The site on this aspartate/glutamate/uridylate kinase from Chromatiaceae mixes small nonpolar side chains, charges of both signs and exposed loop backbone. A binder must cover the greasy parts without leaving polar groups cut off from water and unpaired. Here the binder is a nanobody.

Target sequence: MWVVKLGGSLYESHYLPRWLQRLATYEGQIVIVPGGGPFADQVRHAQNRWRIADACAHAMALLAMEQFGRLLQGLEPRLCLAASRKDIKQALSQQRVPIWLPAAELLDQPAIPESWEVTSDSLAVWLSGQLKARRLVLIKQARLSEPVISARALAAQGIVDAAFPHFLHSLTVPCYCITADDYLQITRTGMANMGTRICPDK

Starting nanobody: QVQLVESGGGLVQPGGSLRLSCVDSRSISAFYSRNWYRQAPGKERELVAALLGSGGTLYADSVKGRFTISRDNAKNTVYLQMRDLKPEDTAVYYCNLQDTFDPENSPWGQGTQVTVSS

Nothing here is measured in a lab: every structure and every effect comes from computation. Numbering runs sequentially along each chain, without an antibody scheme. Replacements are always in the binder, and each candidate is built on and compared with the working design, the best so far.

## Candidate 1: position 101

Phe101→Arg replaces a CDR3 ring that rests against target Ala40, Ala61, Met65 and Ser120. The change decreases predicted affinity. No reliable bound structure emerges, but a charge probably suits this largely nonpolar pocket poorly.

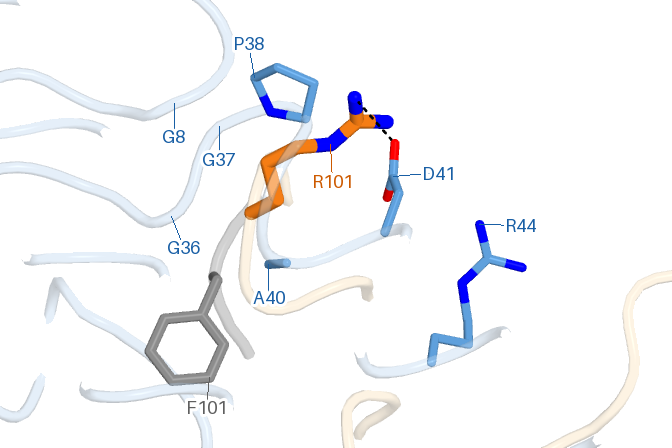
Phe101→Arg near target Ala40, Asp41 and Arg44, with the old side chain gray, the new one orange and target residues blue. Only one of the repeated predictions is pictured each time, with dashes for its possible hydrogen bonds; only those that persist from model to model count as bonds in the text.

## Candidate 2: positions 35 and 101

Asn35→Arg alters a CDR1 residue that grazes target Ala162, while Phe101→Ile removes the same ring. What follows for predicted binding is severe impairment. The model cannot place the binder with confidence, and either replacement could be responsible.

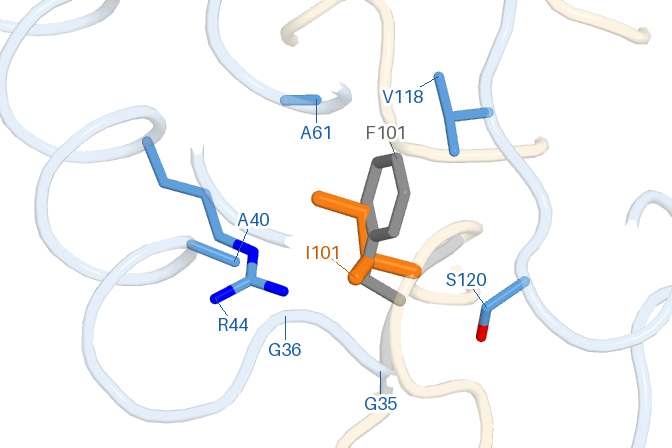
Phe101→Ile near target Ala40, Ala61 and Val118.

## Candidate 3: positions 29 and 101

Ser29→Ile changes a CDR1 residue lightly touching target Gln47, and Phe101→Tyr adds a hydroxyl to the pocket's ring. The binder is predicted to bind far less tightly, with no dependable placement. Burying the hydroxyl may be costly, but Ile29 could also contribute.

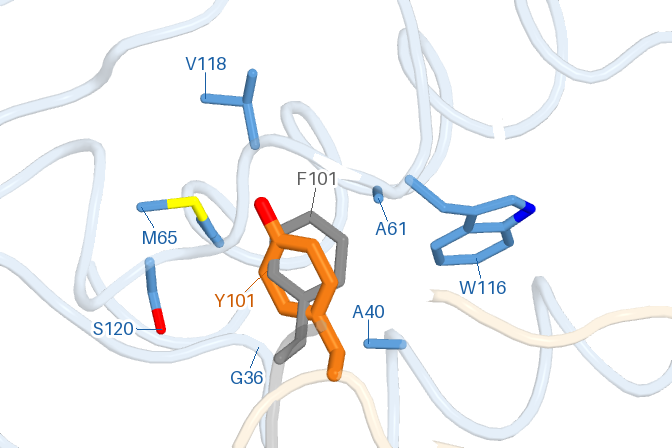
Phe101→Tyr near target Ala61, Met65 and Trp116.

## Candidate 4: position 35

Asn35→Trp enlarges the residue at the edge of target Ala162. With it in place, the binder falls far behind the working design in predicted binding. Its position on the target is uncertain; there may be too little room for an indole ring.

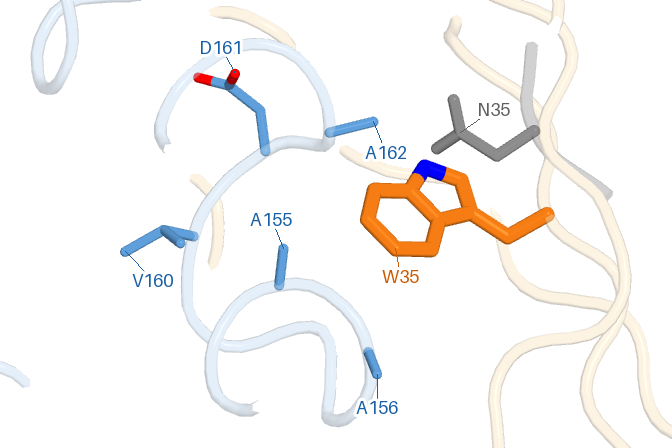
Asn35→Trp near target Ala155, Val160 and Ala162.

## Candidate 5: positions 30 and 31

In CDR1, Ala30→Leu changes a contact with target Asp54, and Phe31→Leu one with target Val43, Arg44, Ala57 and Ala61. The pair hardly moves predicted binding and is not kept. Leu30 reaches further, to target Ala57, His58 and Val118, and its backbone hydrogen-bonds to target Gln47, while Leu31 keeps the ring's partners except Ala57. Extra contact need not bring extra affinity.

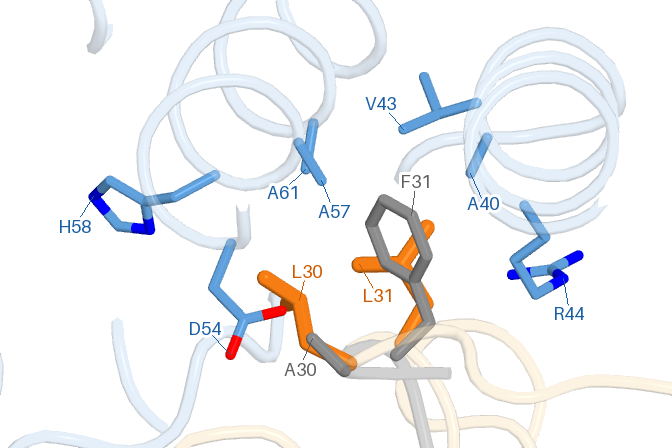
Ala30→Leu and Phe31→Leu near target Val43, Asp54 and Ala57.

## Candidate 6: positions 98 and 99

In CDR3, Gln98→Val removes hydrogen bonds to the backbone of target Val160 and Ala162. Asp99→Met removes a salt bridge to target Arg44, along with a close like-charge approach to target Asp41. Together they greatly decrease predicted affinity. No trustworthy complex results, plausibly because neither nonpolar side chain can restore the lost bonds.

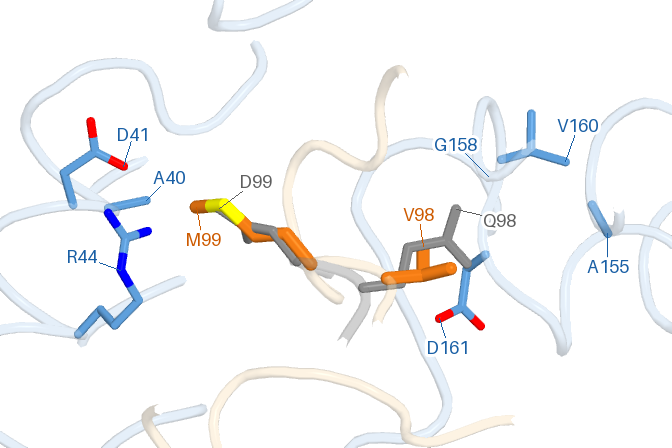
Gln98→Val and Asp99→Met near target Asp41, Arg44 and Val160.

## Candidate 7: positions 29 and 32

Ser29→Leu alters the light contact with target Gln47, and Tyr32→Gln removes a CDR1 ring lying against target Arg44. The prediction is no net effect, so the working design stays. Leu29 only brushes target Gln47 and Asn48, and Gln32 finds no steady partner, suggesting the ring is dispensable.

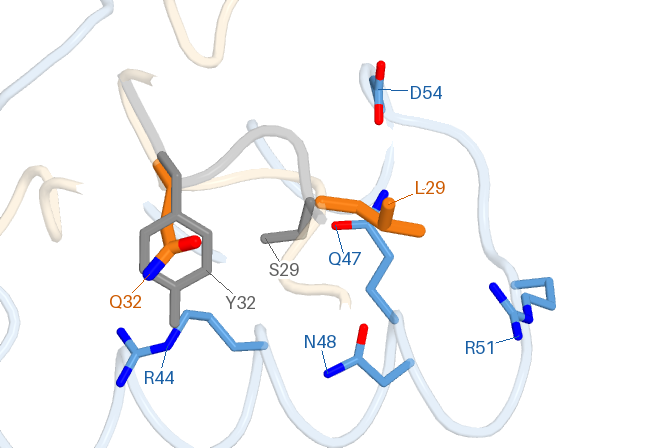
Ser29→Leu and Tyr32→Gln near target Arg44, Gln47 and Asn48.

## Candidate 8: positions 30 and 31

Ala30→Ser adds a hydroxyl beside target Asp54, and Phe31→Leu again trims the side chain on target Val43, Arg44, Ala57 and Ala61. The binder is predicted to bind more tightly, and both replacements carry forward.

Ser30 hydrogen-bonds to target Gln47 through backbone and side chain, while Leu31 covers target Val43, Arg44 and Ala61. Binder Ser29 and Gly53 also gain hydrogen bonds, to target Gln47 and Glu117 respectively. Candidate 5 differs only at position 30, so serine outdoes leucine there, probably because its neighbours are polar. Leu31's own contribution remains unknown.

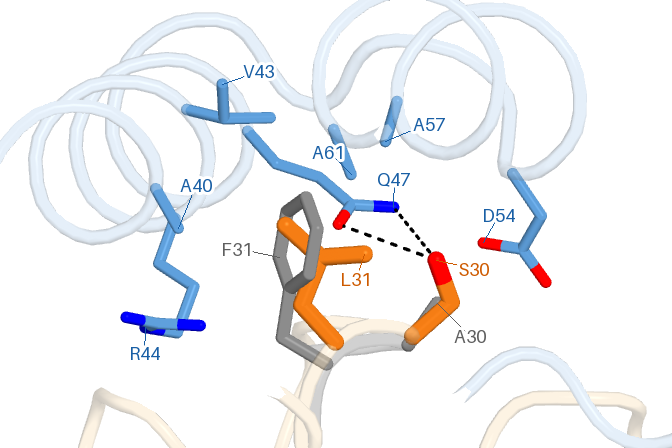
Ala30→Ser and Phe31→Leu near target Val43, Gln47 and Asp54.

## Candidate 9: position 100

Thr100→Leu changes a CDR3 residue that touches target Thr119 and shares a backbone hydrogen bond with target Ser120. In predicted binding, this candidate outperforms the working design and takes its place. Leu100 keeps both contacts and adds target Glu117, likely covering the carbon portion of that residue. CDR1 also gains hydrogen bonds to target Asn48 and Asp54, so the benefit may not be wholly local.

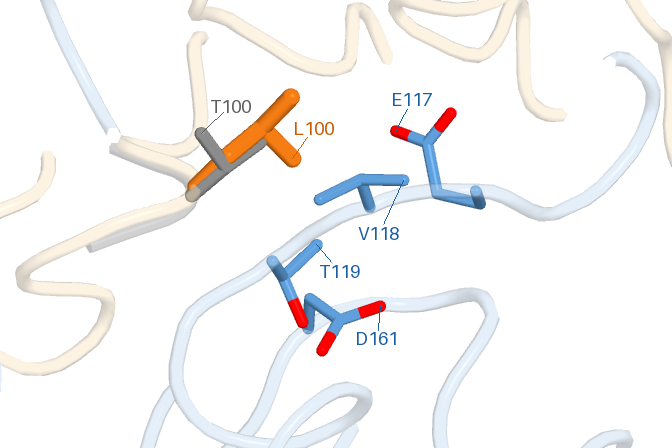
Thr100→Leu near target Glu117, Val118 and Thr119.

## Candidate 10: position 100

Leu100→Arg puts a charge on the side chain lying over target Glu117 and Thr119. It impairs predicted binding. Arg100 retains those contacts and hydrogen-bonds to the backbone of target Glu117 and Val118, but forms no salt bridge. Binder Leu31, Phe101 and Asp102 each lose a contact. The new bonds may not repay the cost of pulling arginine out of water.

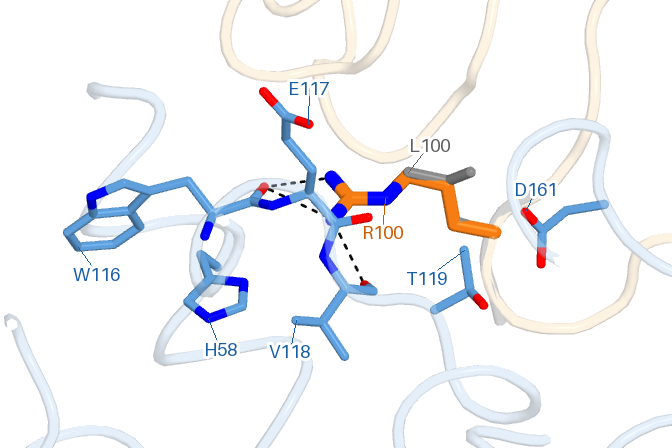
Leu100→Arg near target Glu117, Val118 and Thr119.

## Candidate 11: positions 35 and 58

Asn35→Met lengthens the residue skimming target Ala162, and Leu58→Val shortens a CDR2 contact with target Ala163. These changes sharply decrease predicted affinity. Without a credible bound structure, crowding at one position cannot be separated from lost contact at the other.

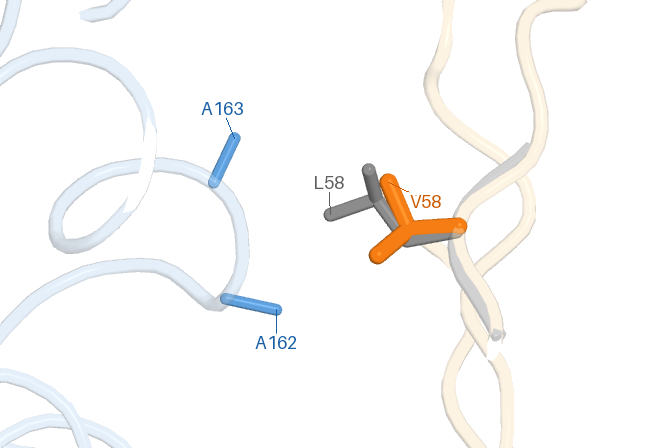
Leu58→Val near target Ala162 and Ala163, with the variant laid onto the earlier design's pose.

## Candidate 12: position 35

Asn35→Arg now comes alone, beside target Ala162. The predicted consequence is a large impairment. Arg35 presses on that alanine and hydrogen-bonds to the backbone of target Ala155, yet binder Tyr32 and Leu100 lose their hydrogen bonds to target Arg44 and Ser120 respectively. A long side chain here seems to unsettle the wider interface, and might account for candidate 2.

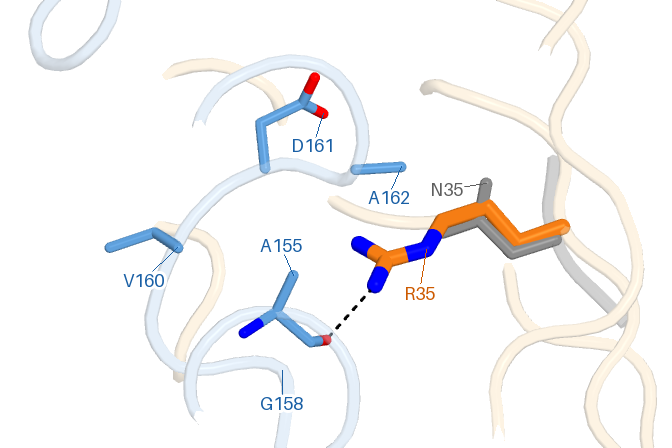
Asn35→Arg near target Ala155, Asp161 and Ala162.

## Candidate 13: positions 98 and 104

Gln98→Glu charges the amide bonded to the backbone of target Val160 and Ala162. Glu104→Ala removes a CDR3 side chain that hydrogen-bonds to target Ser9 and the backbone of target Gln141 and Ala142. The binder is expected to bind much less tightly, and its placement is unreliable. Glu98 would lack the amide's donor and sit near target Asp161, while Ala104 has no polar side chain; either could matter.

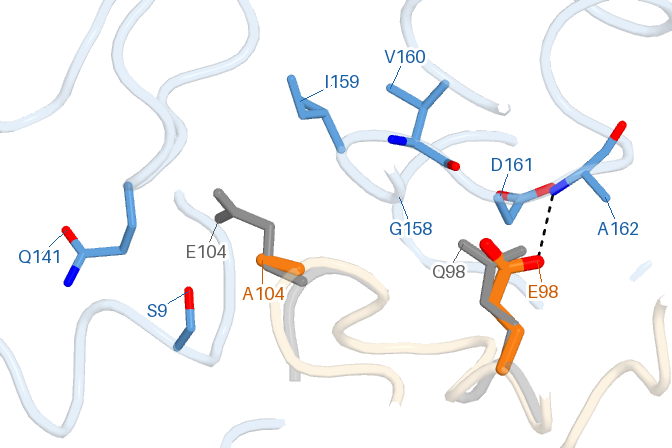
Gln98→Glu and Glu104→Ala near target Ser9, Gln141 and Asp161.

## Candidate 14: positions 35 and 101

Asn35→Leu changes the faint contact with target Ala162, and Phe101→Gln replaces the ring now against target Ala61, Met65, Thr119 and Ser120. The candidate badly underperforms the working design in predicted binding. Leu35 still hardly reaches the target, while Gln101 leaves the ring's partners for target Gly36 and Ala40. An underfilled pocket is a plausible cause, though Leu35 may share the blame.

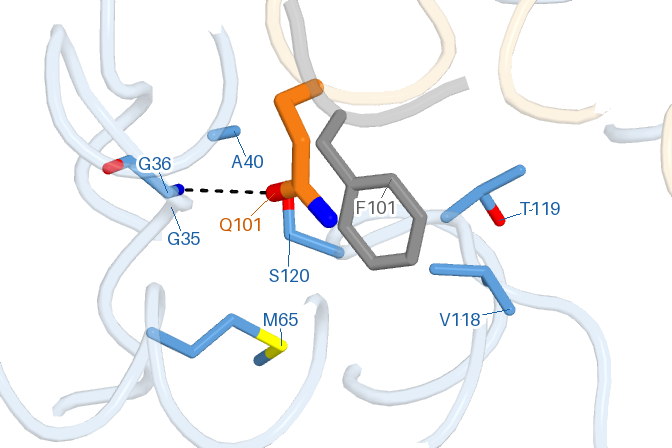
Phe101→Gln near target Gly36, Ala40 and Met65.

## Candidate 15: positions 30 and 31

Ser30→Ala removes the hydroxyl bonded to target Gln47 and Asp54, and Leu31→Met alters the contact with target Val43, Arg44, Ala57 and Ala61. The pair strongly impairs predicted binding. Ala30 merely touches target Asp54, and Met31 trades target Ala57 for Ala40. Neighbouring binder Ile28 and Ser29 lose contacts too. The serine may steady this loop, although methionine's effect is not isolated.

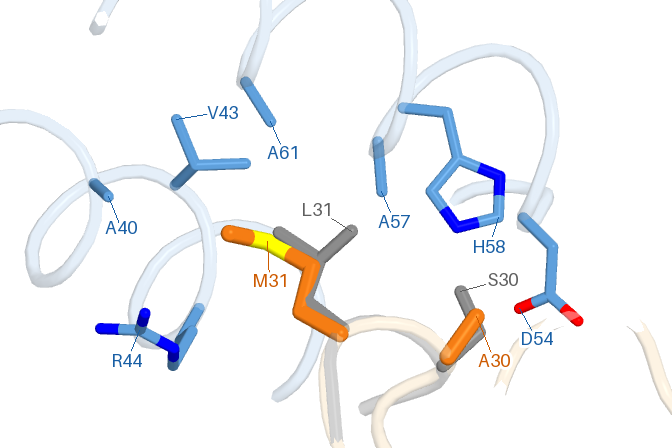
Ser30→Ala and Leu31→Met near target Val43, Asp54 and Ala57.

## Candidate 16: position 98

Gln98→Leu removes the amide that pairs with the backbone of target Val160 and Ala162. The change decreases predicted affinity. Leu98 lies against target Gly158 and Asp161 without hydrogen bonding, and CDR1 loses its backbone bonds to target Asn48. Exposed backbone here seems to need a neutral polar partner, which also fits the valine and glutamate candidates.

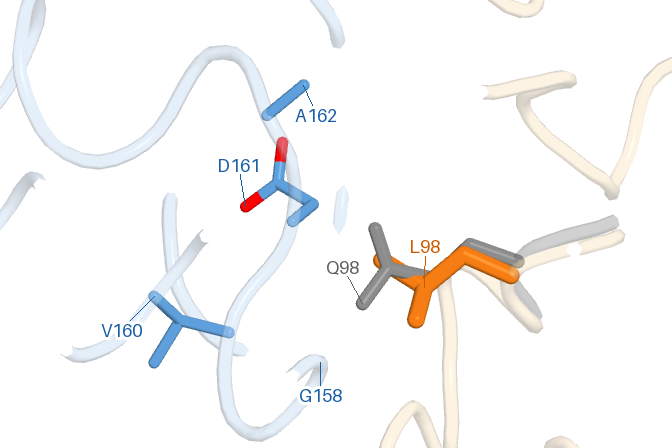
Gln98→Leu near target Gly158, Val160 and Asp161.

## Candidate 17: positions 32 and 102

Tyr32→Ser removes a ring that touches and hydrogen-bonds to target Arg44. Asp102→Asn neutralizes a CDR3 residue bonded to the backbone of target Ser9. What follows for predicted binding is enhancement, and both are kept.

Asn102 preserves that bond, touches target Gly37 and gains a hydrogen bond to target Asp41, which an aspartate would tend to repel. Ser32 scarcely reaches target Arg44, against which binder Asp99 now packs. Relief of repulsion is a reasonable explanation, but neither replacement is tested alone.

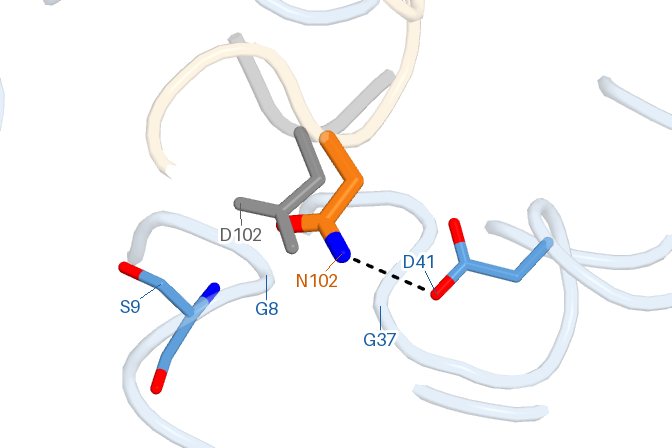
Asp102→Asn near target Ser9, Gly37 and Asp41.

## What this target wants

Candidate 17 is the best overall, carrying Ala30→Ser, Phe31→Leu, Tyr32→Ser, Thr100→Leu and Asp102→Asn. It is predicted to bind far better than the starting nanobody, with moderate confidence in the modelled interface.

Final sequence: QVQLVESGGGLVQPGGSLRLSCVDSRSISSLSSRNWYRQAPGKERELVAALLGSGGTLYADSVKGRFTISRDNAKNTVYLQMRDLKPEDTAVYYCNLQDLFNPENSPWGQGTQVTVSS

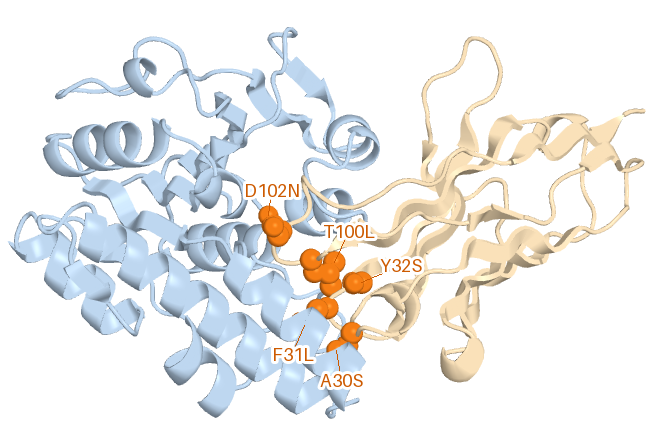
The final complex, with the target pale blue, the binder pale orange and side chains that differ from the start as orange spheres.

In CDR3, the predictions favor phenylalanine at 101 in the pocket by target Ala61 and Met65, leucine at 100 over target Glu117 and Thr119, and glutamine at 98 against the backbone around target Val160. They also support, through paired replacements only, a neutral amide at 102 beside target Asp41 and retaining Asp99 for target Arg44 and Glu104 for target Ser9, Gln141 and Ala142.

In CDR1, they favor a small hydroxyl at 30 for target Gln47 and Asp54, beside a nonpolar residue such as leucine at 31. Position 32 needs no ring. They favor leaving Asn35 alone despite its faint contact, and avoiding bulk there, arginine at 100 or 101, and nonpolar side chains in place of those that hydrogen-bond to the target's backbone.